# Side-chain replacements in a minibinder against an anti-sigma factor antagonist

The target was a bacterial anti-sigma factor antagonist.

Target sequence: MEINKAISNQNVIITLKGRLDTMTAPQLDDEAKSIDFDEVETVTLNLKDLEYISSSGLRVILALYKNLKSKGGNLKIVNVSNTIMELFSMTGMADYLDIKQG

Starting binder sequence: SPGLSRRTLRRVLRTLDAAVAGPATEDAVNTVLFIYELIAFVYPGYAEELSRALAEINGEVAGERDTERRNRRFIRKFSRVLKRAIREIIRAM

Structure prediction before any mutation:
Amino acid sequence: MEINKAISNQNVIITLKGRLDTMTAPQLDDEAKSIDFDEVETVTLNLKDLEYISSSGLRVILALYKNLKSKGGNLKIVNVSNTIMELFSMTGMADYLDIKQG
Amino acid sequence: SPGLSRRTLRRVLRTLDAAVAGPATEDAVNTVLFIYELIAFVYPGYAEELSRALAEINGEVAGERDTERRNRRFIRKFSRVLKRAIREIIRAM
């Protein structure tokens, strides 16, 4: 899985390409833990080129959300495919997160 | 943040039923664990109760050396606990 992290002022954009599964979830977790949450207002997770996400991937995204919220930050998730949106819906995450398709 | 909608809570119940009915894979275990983490976060009054149940169930299945049987027992036992909590949340709405 390819991860690109771009930092500008208080905004971080994390772009994921490929598969977020049990084998690759630790890679995202490491990138998320390197964020200085005291300095960040918004993290945007760009899923445009994400082909697959497992429940292990969802757990990492929820952990990122919790860390941001504990410090007053926000998580946005953008460019979510119909398939990935359905997984967010089935697990309850879609109602709770700021998710945009397209 | 507001809690989960009644429609979403019912969908989560169906997801737990599917995890119980399907293959006892690692992904199914992680689905159940994700639902636990979300419910405990959104409804913090349930967090301690669910955490204790998780620890108890992990202890009960720890002796099971066959991974598939361990996963199946875990999924069945913990999904039952989660469904009870979710039904209580729905009833209180």

Every structure here was modelled, and every statement about binding is a prediction from the modelled interface rather than a measurement.

## Helix 3 and the helical binding face

Trial 1 made p.Glu60Gln in binder helix 3, where the glutamate had no lasting contact with the target. The replacement appeared to have no real effect on predicted binding, so the starting sequence remained the working design. Gln60 also stayed clear of the target, which probably explains why removing the charge mattered little.

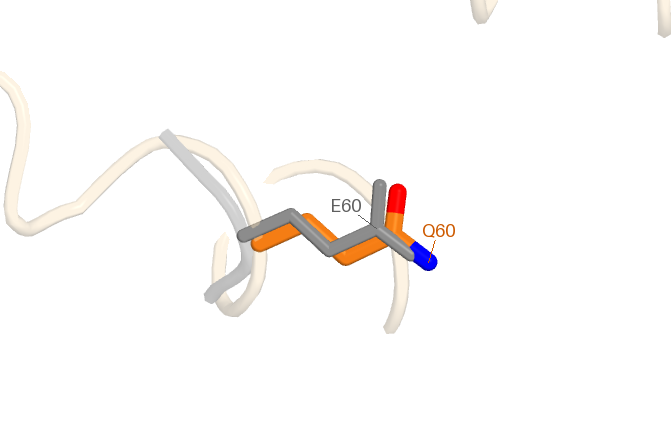
The p.Glu60Gln site, old side chain gray and new one orange, with no target residue (blue in close-ups) near enough to draw. Each close-up shows one of several predicted models, with close polar atoms joined by dashes; the text follows the consensus of the predictions, so the two can differ.

Trial 2 combined p.Arg11Leu in helix 1 with p.Phe34Trp in helix 2. Arg11 had rested against target Ser89 and Met90, and Phe34 among target Leu58, Arg59, Leu62, Thr91 and Met93. Together they weakened predicted binding greatly and were dropped. The binder could not be placed reliably, leaving no new contacts to interpret. The indole may have been too bulky, but losing the arginine could also have been responsible.

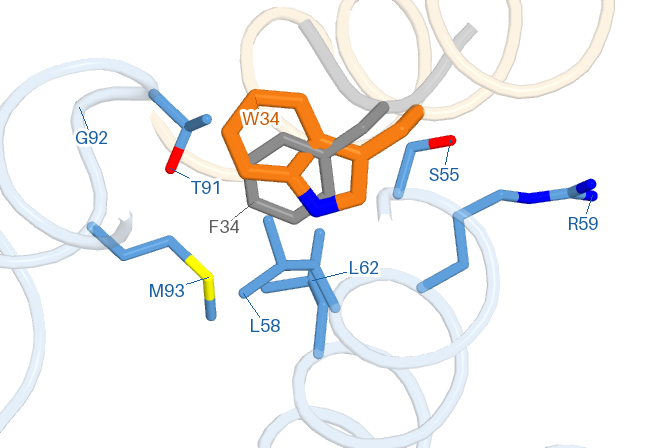
The p.Phe34Trp site with target Leu58, Arg59, Leu62, Thr91 and Met93.

## The N-terminal loop and helix 2

Trial 3 paired p.Leu4Lys in the N-terminal loop with p.Leu33Lys in helix 2. These leucines had touched target Tyr96 and Arg59, respectively. The pair outperformed the working design in the prediction and was carried forward. Lys4 now lay against target Asp95, and binder Arg11 gained a salt bridge to the same aspartate, which may have helped. Lys33 put a positive charge beside target Arg59, so its contacts offered no obvious explanation.

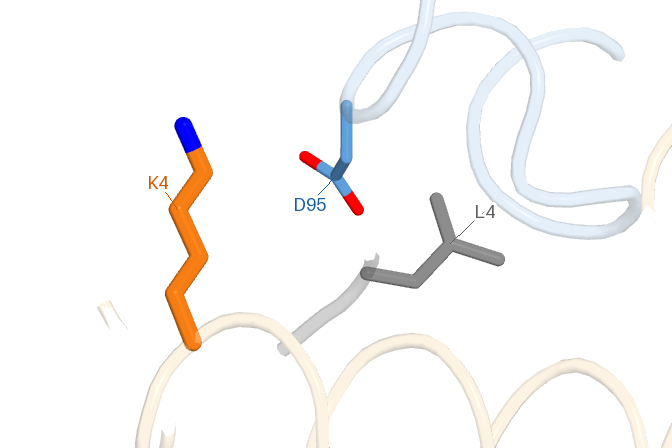
The p.Leu4Lys site with target Asp95, the old binder laid onto the new pose.

Trial 4 made p.Ile35His and p.Glu37Tyr in helix 2. Ile35 had only grazed target Thr91, whereas Glu37 had formed a salt bridge with target Arg59. The replacements appeared to impair predicted binding severely and were discarded. The binder shifted, with His35 against target Thr91 and Tyr37 against target Ser55, Leu58 and Arg59. Losing the charge pair was a plausible cost, as was putting a polar imidazole into the interface.

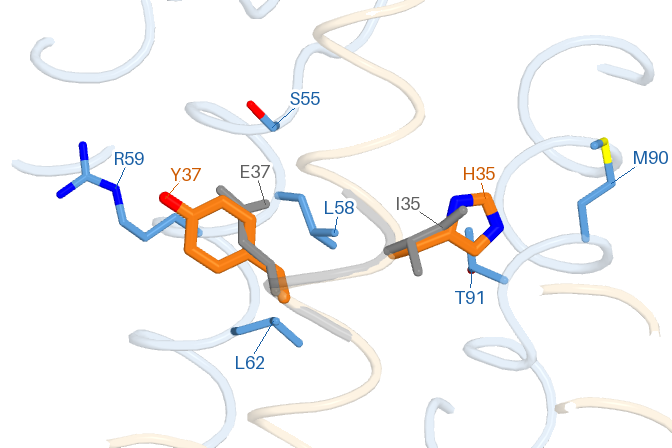
The p.Glu37Tyr and p.Ile35His sites with target Ser55, Leu58, Arg59 and Thr91, the old binder laid onto the new pose.

Trial 5 brought p.Ser5Arg into the loop and p.Phe41Ile into helix 2. Ser5 had brushed target Tyr96, and Phe41 had lain across target Tyr65, Lys66 and Lys69. These changes in the binder were predicted to weaken binding greatly and were not kept. No dependable pose emerged. Isoleucine might cover that patch less well than a flat ring, though the arginine's share could not be separated.

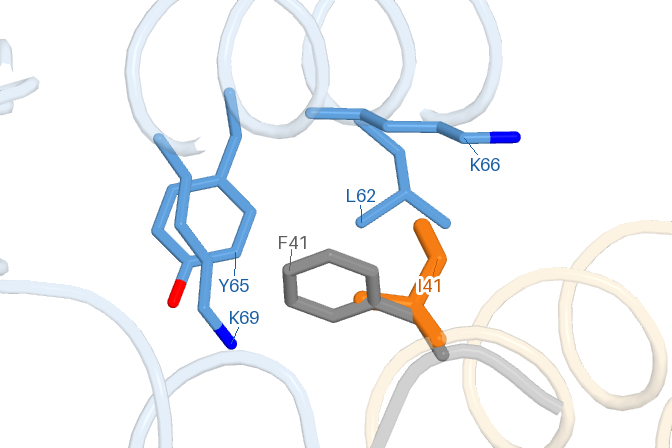
The p.Phe41Ile site with target Leu62, Tyr65, Lys66 and Lys69.

Trial 6 combined p.Phe34Ile with p.Glu60Gln. Phe34 had contacted target Leu58, Arg59, Leu62, Thr91 and Met93, while Glu60 lay outside the interface. In predicted binding, this set far outperformed the working design and took its place. Ile34 settled against target Ser54, Ser55, Leu58, Leu87 and Thr91. Binder Asn30 gained hydrogen bonds to target Tyr52 and the Ile53 backbone, and binder Val12 reached target Thr91. Gln60 still made no steady contact and had been neutral alone, so Ile34 was the likely cause. Its smaller side chain probably let the helix seat more snugly.

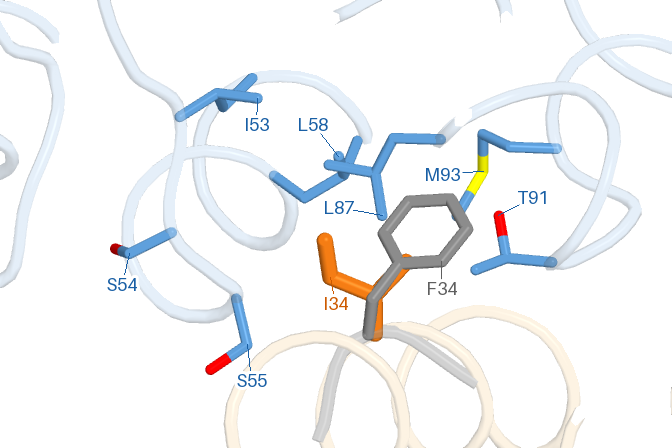
The p.Phe34Ile site with target Ser54, Ser55, Leu58, Leu87 and Thr91, the old binder laid onto the new pose.

Trial 7 made p.Ser5Tyr and p.Glu37Gln. Ser5 had been at the fringe of target Tyr96, and Glu37 still paired with target Arg59. The replacements appeared to impair modelled binding severely and were dropped. In a shifted pose, Tyr5 met target Asp95, Gln37 hydrogen-bonded to the target Ser55 backbone, and binder Arg11 lost its salt bridge. Glutamine keeps glutamate's size without its charge, which suggested that the charge mattered, although Tyr5 may have contributed.

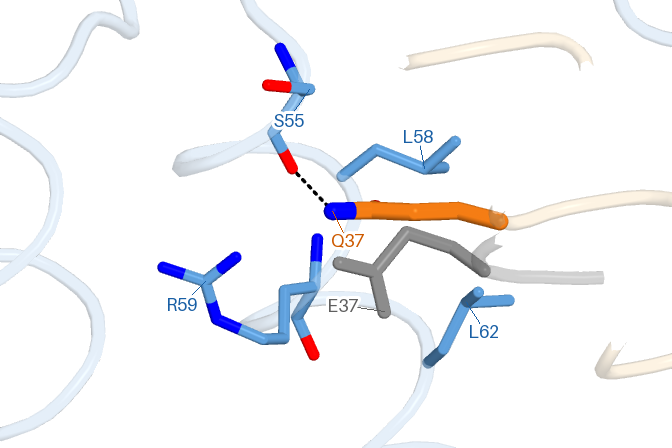
The p.Glu37Gln site with target Ser55, Leu58, Arg59 and Leu62.

Trial 8 made p.Ile34Val alone, shortening the side chain that sat among target Ser54, Ser55, Leu58, Leu87 and Thr91. This left predicted binding about as it was, and Ile34 stayed. Valine kept all those neighbours except Ser54, so a slightly smaller branched hydrocarbon seemed sufficient.

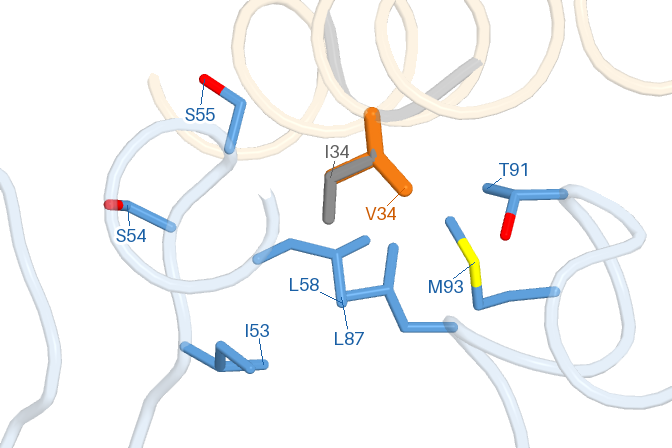
The p.Ile34Val site with target Ser54, Ser55, Leu58, Leu87 and Thr91.

Trial 9 put p.Ile34Asn into that same pocket, along with p.Glu37Tyr at the salt bridge to target Arg59. The set fell far below the working design in the prediction and was discarded. Asn34 touched target Ser55, Leu58 and Thr91 but not Leu87, and Tyr37 lay against target Ser55 and Arg59 without a charge pair. Either that loss or an amide in a largely greasy pocket could have been costly.

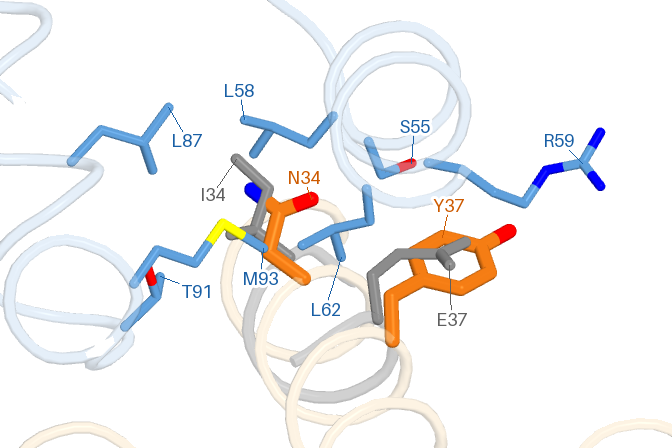
The p.Ile34Asn and p.Glu37Tyr sites with target Ser55, Leu58, Arg59, Leu87 and Thr91.

## The rim and the central pocket

Trial 10 combined p.Arg11Met and p.Lys33Ile. Arg11 had linked the target's Ser89 backbone and Asp95 carboxylate, while Lys33 had skimmed target Ser55. The pair appeared to impair predicted binding and was not retained. Met11 simply leaned on target Ser89, and Ile33 scarcely reached target Arg59. Methionine cannot reproduce arginine's polar bonds, a likely cost, and binder Asn30 also exchanged its bonds to target Tyr52 and Ile53 for bonding to Ser55.

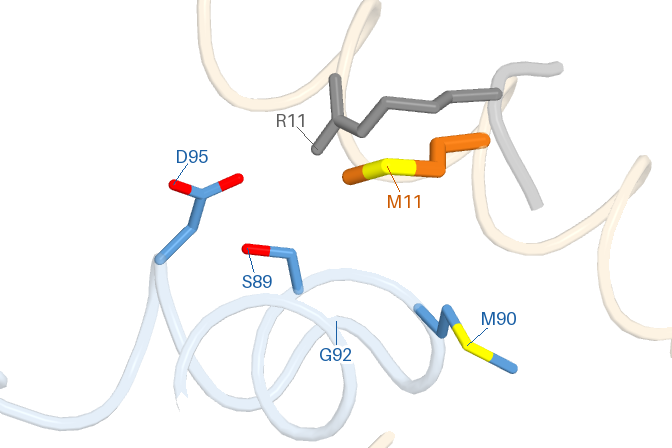
The p.Arg11Met site with target Ser89, Met90, Gly92 and Asp95.

Trial 11 made p.Ser5Met, where the loop serine had only glancing contact with target Tyr96. The change in the binder left computed binding essentially unchanged, so serine stayed. Methionine engaged Tyr96 no more closely, suggesting a position too peripheral to use the added hydrophobic surface.

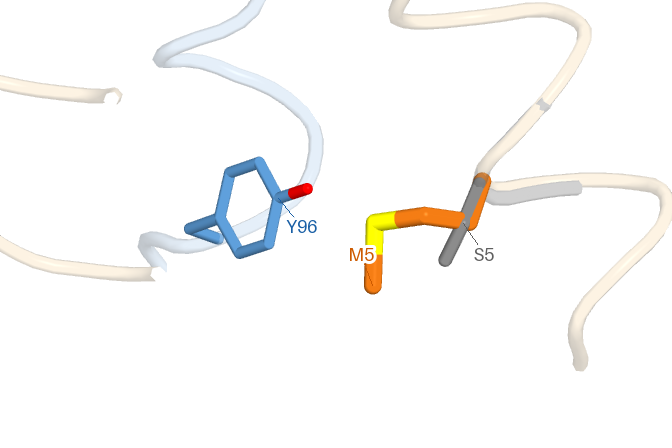
The p.Ser5Met site with target Tyr96.

Trial 12 paired p.Lys33Leu with p.Ile34Met. Lys33 had lightly touched target Ser55, and Ile34 had filled the pocket by target Leu58 and Leu87. The set roughly matched the working design in predicted binding and was not adopted. Leu33 remained marginal, while Met34 contacted target Ser55, Leu58, Leu87 and Phe88. The pocket seemed to accept several aliphatic shapes, though opposing effects of the two replacements could not be excluded.

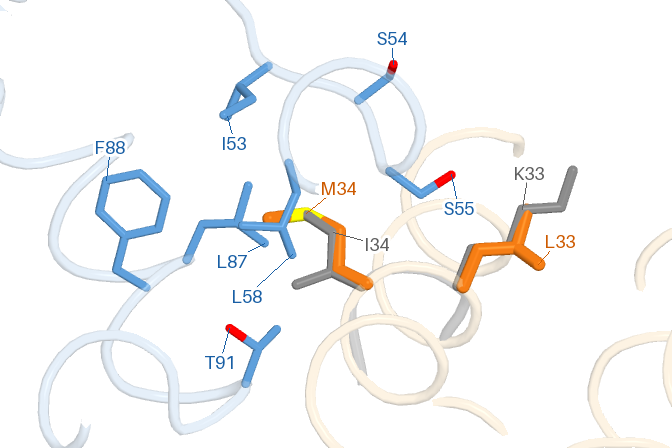
The p.Ile34Met and p.Lys33Leu sites with target Ser55, Leu58, Leu87 and Phe88.

Trial 13 made p.Lys4Leu, returning the starting residue to a position where lysine now hardly reached target Asp95. It appeared to improve predicted binding and entered the working design. Leu4 packed against target Tyr96, and binder Phe41 regained contact with that ring, probably completing a small hydrophobic cluster. The gain in trial 3 may therefore have come from Lys33, or the preference at position 4 may have changed once Ile34 was present.

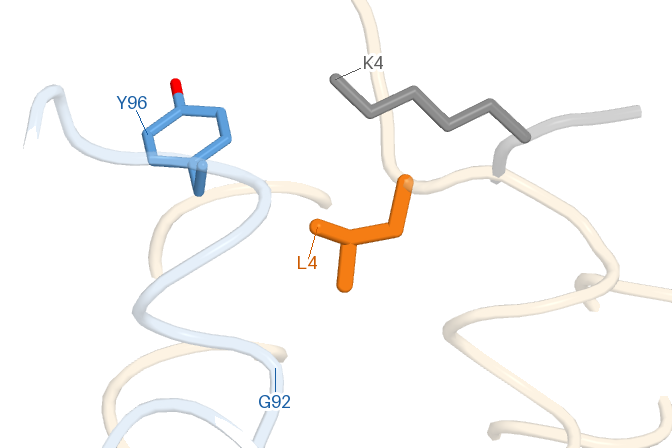
The p.Lys4Leu site with target Gly92 and Tyr96, the old binder laid onto the new pose.

## The polar contacts of helices 1 and 2

Trial 14 made p.Asn30Asp and p.Thr31Met in helix 2. Asn30 had hydrogen-bonded to target Tyr52 and the backbone of Ile53 and Ser55, and Thr31 had touched target Leu87. The changes weakened predicted binding greatly and were dropped. Asp30 formed a salt bridge with target Arg59, Met31 met target Met90 and Thr91, and binder Arg11 switched from target Asp95 to Glu86. The new charge pairs apparently did not make up for the dismantled network.

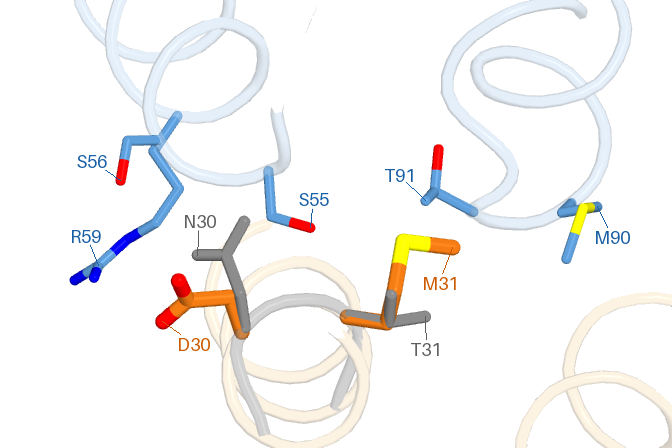
The p.Asn30Asp and p.Thr31Met sites with target Ser55, Arg59, Met90 and Thr91, the old binder laid onto the new pose.

Trial 15 combined p.Thr8Arg in helix 1 with p.Thr31Asn. Thr8 had hydrogen-bonded to target Asp95, and Thr31 had rested on target Leu87. The set was predicted to underperform the working design by a wide margin and was discarded. Arg8 took over the bonds to target Asp95 and the Ser89 backbone that binder Arg11 had made, while binder Leu4 left target Tyr96. Asn31 only grazed target Leu87, Met90 and Thr91. The design seemed to have lost packing while merely swapping one arginine for another.

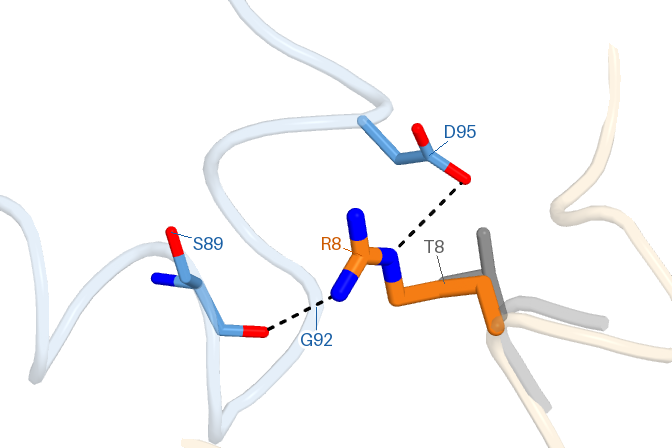
The p.Thr8Arg site with target Ser89, Gly92 and Asp95.

## The packing surface from target Thr91 to Tyr96

Trial 16 made p.Val42Phe in helix 2, where valine had contacted target Tyr96. It appeared to impair predicted binding, so valine stayed. Phe42 also touched the tyrosine, but binder Leu38 and Phe41 no longer did. The larger ring probably crowded its neighbours off a shared surface.

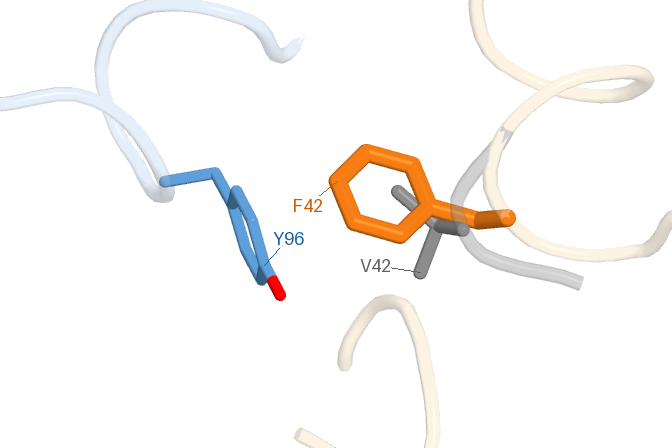
The p.Val42Phe site with target Tyr96.

Trial 17 paired p.Val12Ile in helix 1 with p.Ile34Val. Val12 had touched target Thr91, and Ile34 the adjoining pocket by target Leu58 and Leu87. Together they left modelled binding about where it was, and neither was kept. Ile12 additionally reached target Gly92, Val34 sat as in trial 8, and binder Arg11 lost its bond to the target Ser89 backbone. Small changes in aliphatic volume seemed tolerable here.

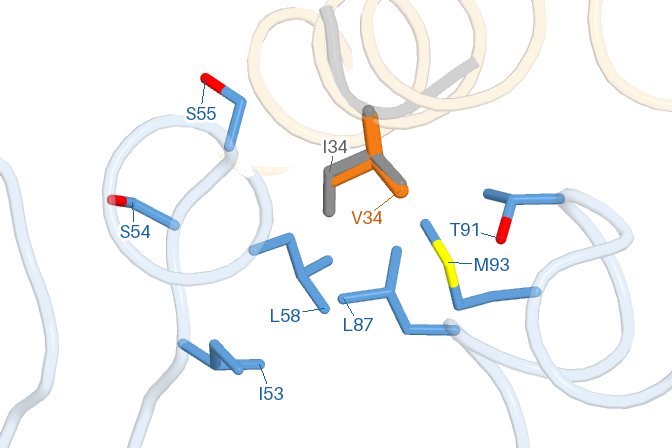
The p.Ile34Val site with target Ser55, Leu58, Leu87 and Thr91.

Trial 18 made p.Ser1Val at the N-terminus and p.Leu38Val in helix 2. Ser1 had brushed target Tyr65 and Tyr96, while Leu38 had spanned target Gly92, Met93 and Tyr96. The set underperformed the working design in the prediction and was dropped. Val1 settled against target Tyr96, but Val38 retained only target Met93. The shorter reach at position 38 was the likelier cost, though it was not tested alone.

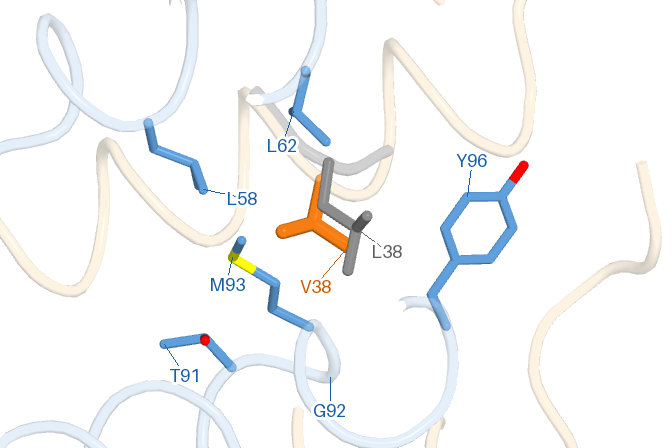
The p.Leu38Val site with target Leu58, Leu62, Gly92, Met93 and Tyr96.

## The whole interface

The best design was that of trial 13, carrying p.Leu33Lys, p.Phe34Ile and p.Glu60Gln relative to the start. Its predicted binding was far better than the starting binder's, and its interface was modelled with confidence.

Final binder sequence: SPGLSRRTLRRVLRTLDAAVAGPATEDAVNTVKIIYELIAFVYPGYAEELSRALAEINGQVAGERDTERRNRRFIRKFSRVLKRAIREIIRAM

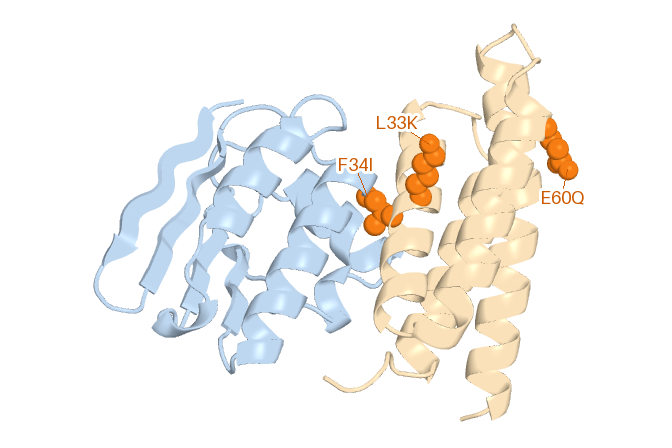
The final complex, target pale blue and binder pale orange, with side chains that differ from the start as orange spheres.

The predictions favored a modest aliphatic side chain at binder position 34, facing target Leu58, Leu87 and Thr91. Isoleucine and valine served about equally, and methionine seemed acceptable. Around target Tyr96 they favored a cluster of binder Leu4, Leu38, Phe41 and a small Val42. The preferred polar arrangement had binder Asn30 bonding to target Tyr52 and the nearby backbone, an acidic binder Glu37 opposite target Arg59, and binder Thr8 and Arg11 at target Asp95. Binder positions 5 and 60 each tolerated a replacement, and the preference at 33 remained unresolved.

The predictions argued directly against a bulky ring at binder position 42 and, with Ile34 present, lysine at 4. Less certainly, because these changes came in pairs, they disfavored aromatic or polar residues at 34, removing the charge at 11 or 37, shrinking 38 or 41, and disturbing the small polar residues at 8, 30 and 31, even where a new salt bridge resulted.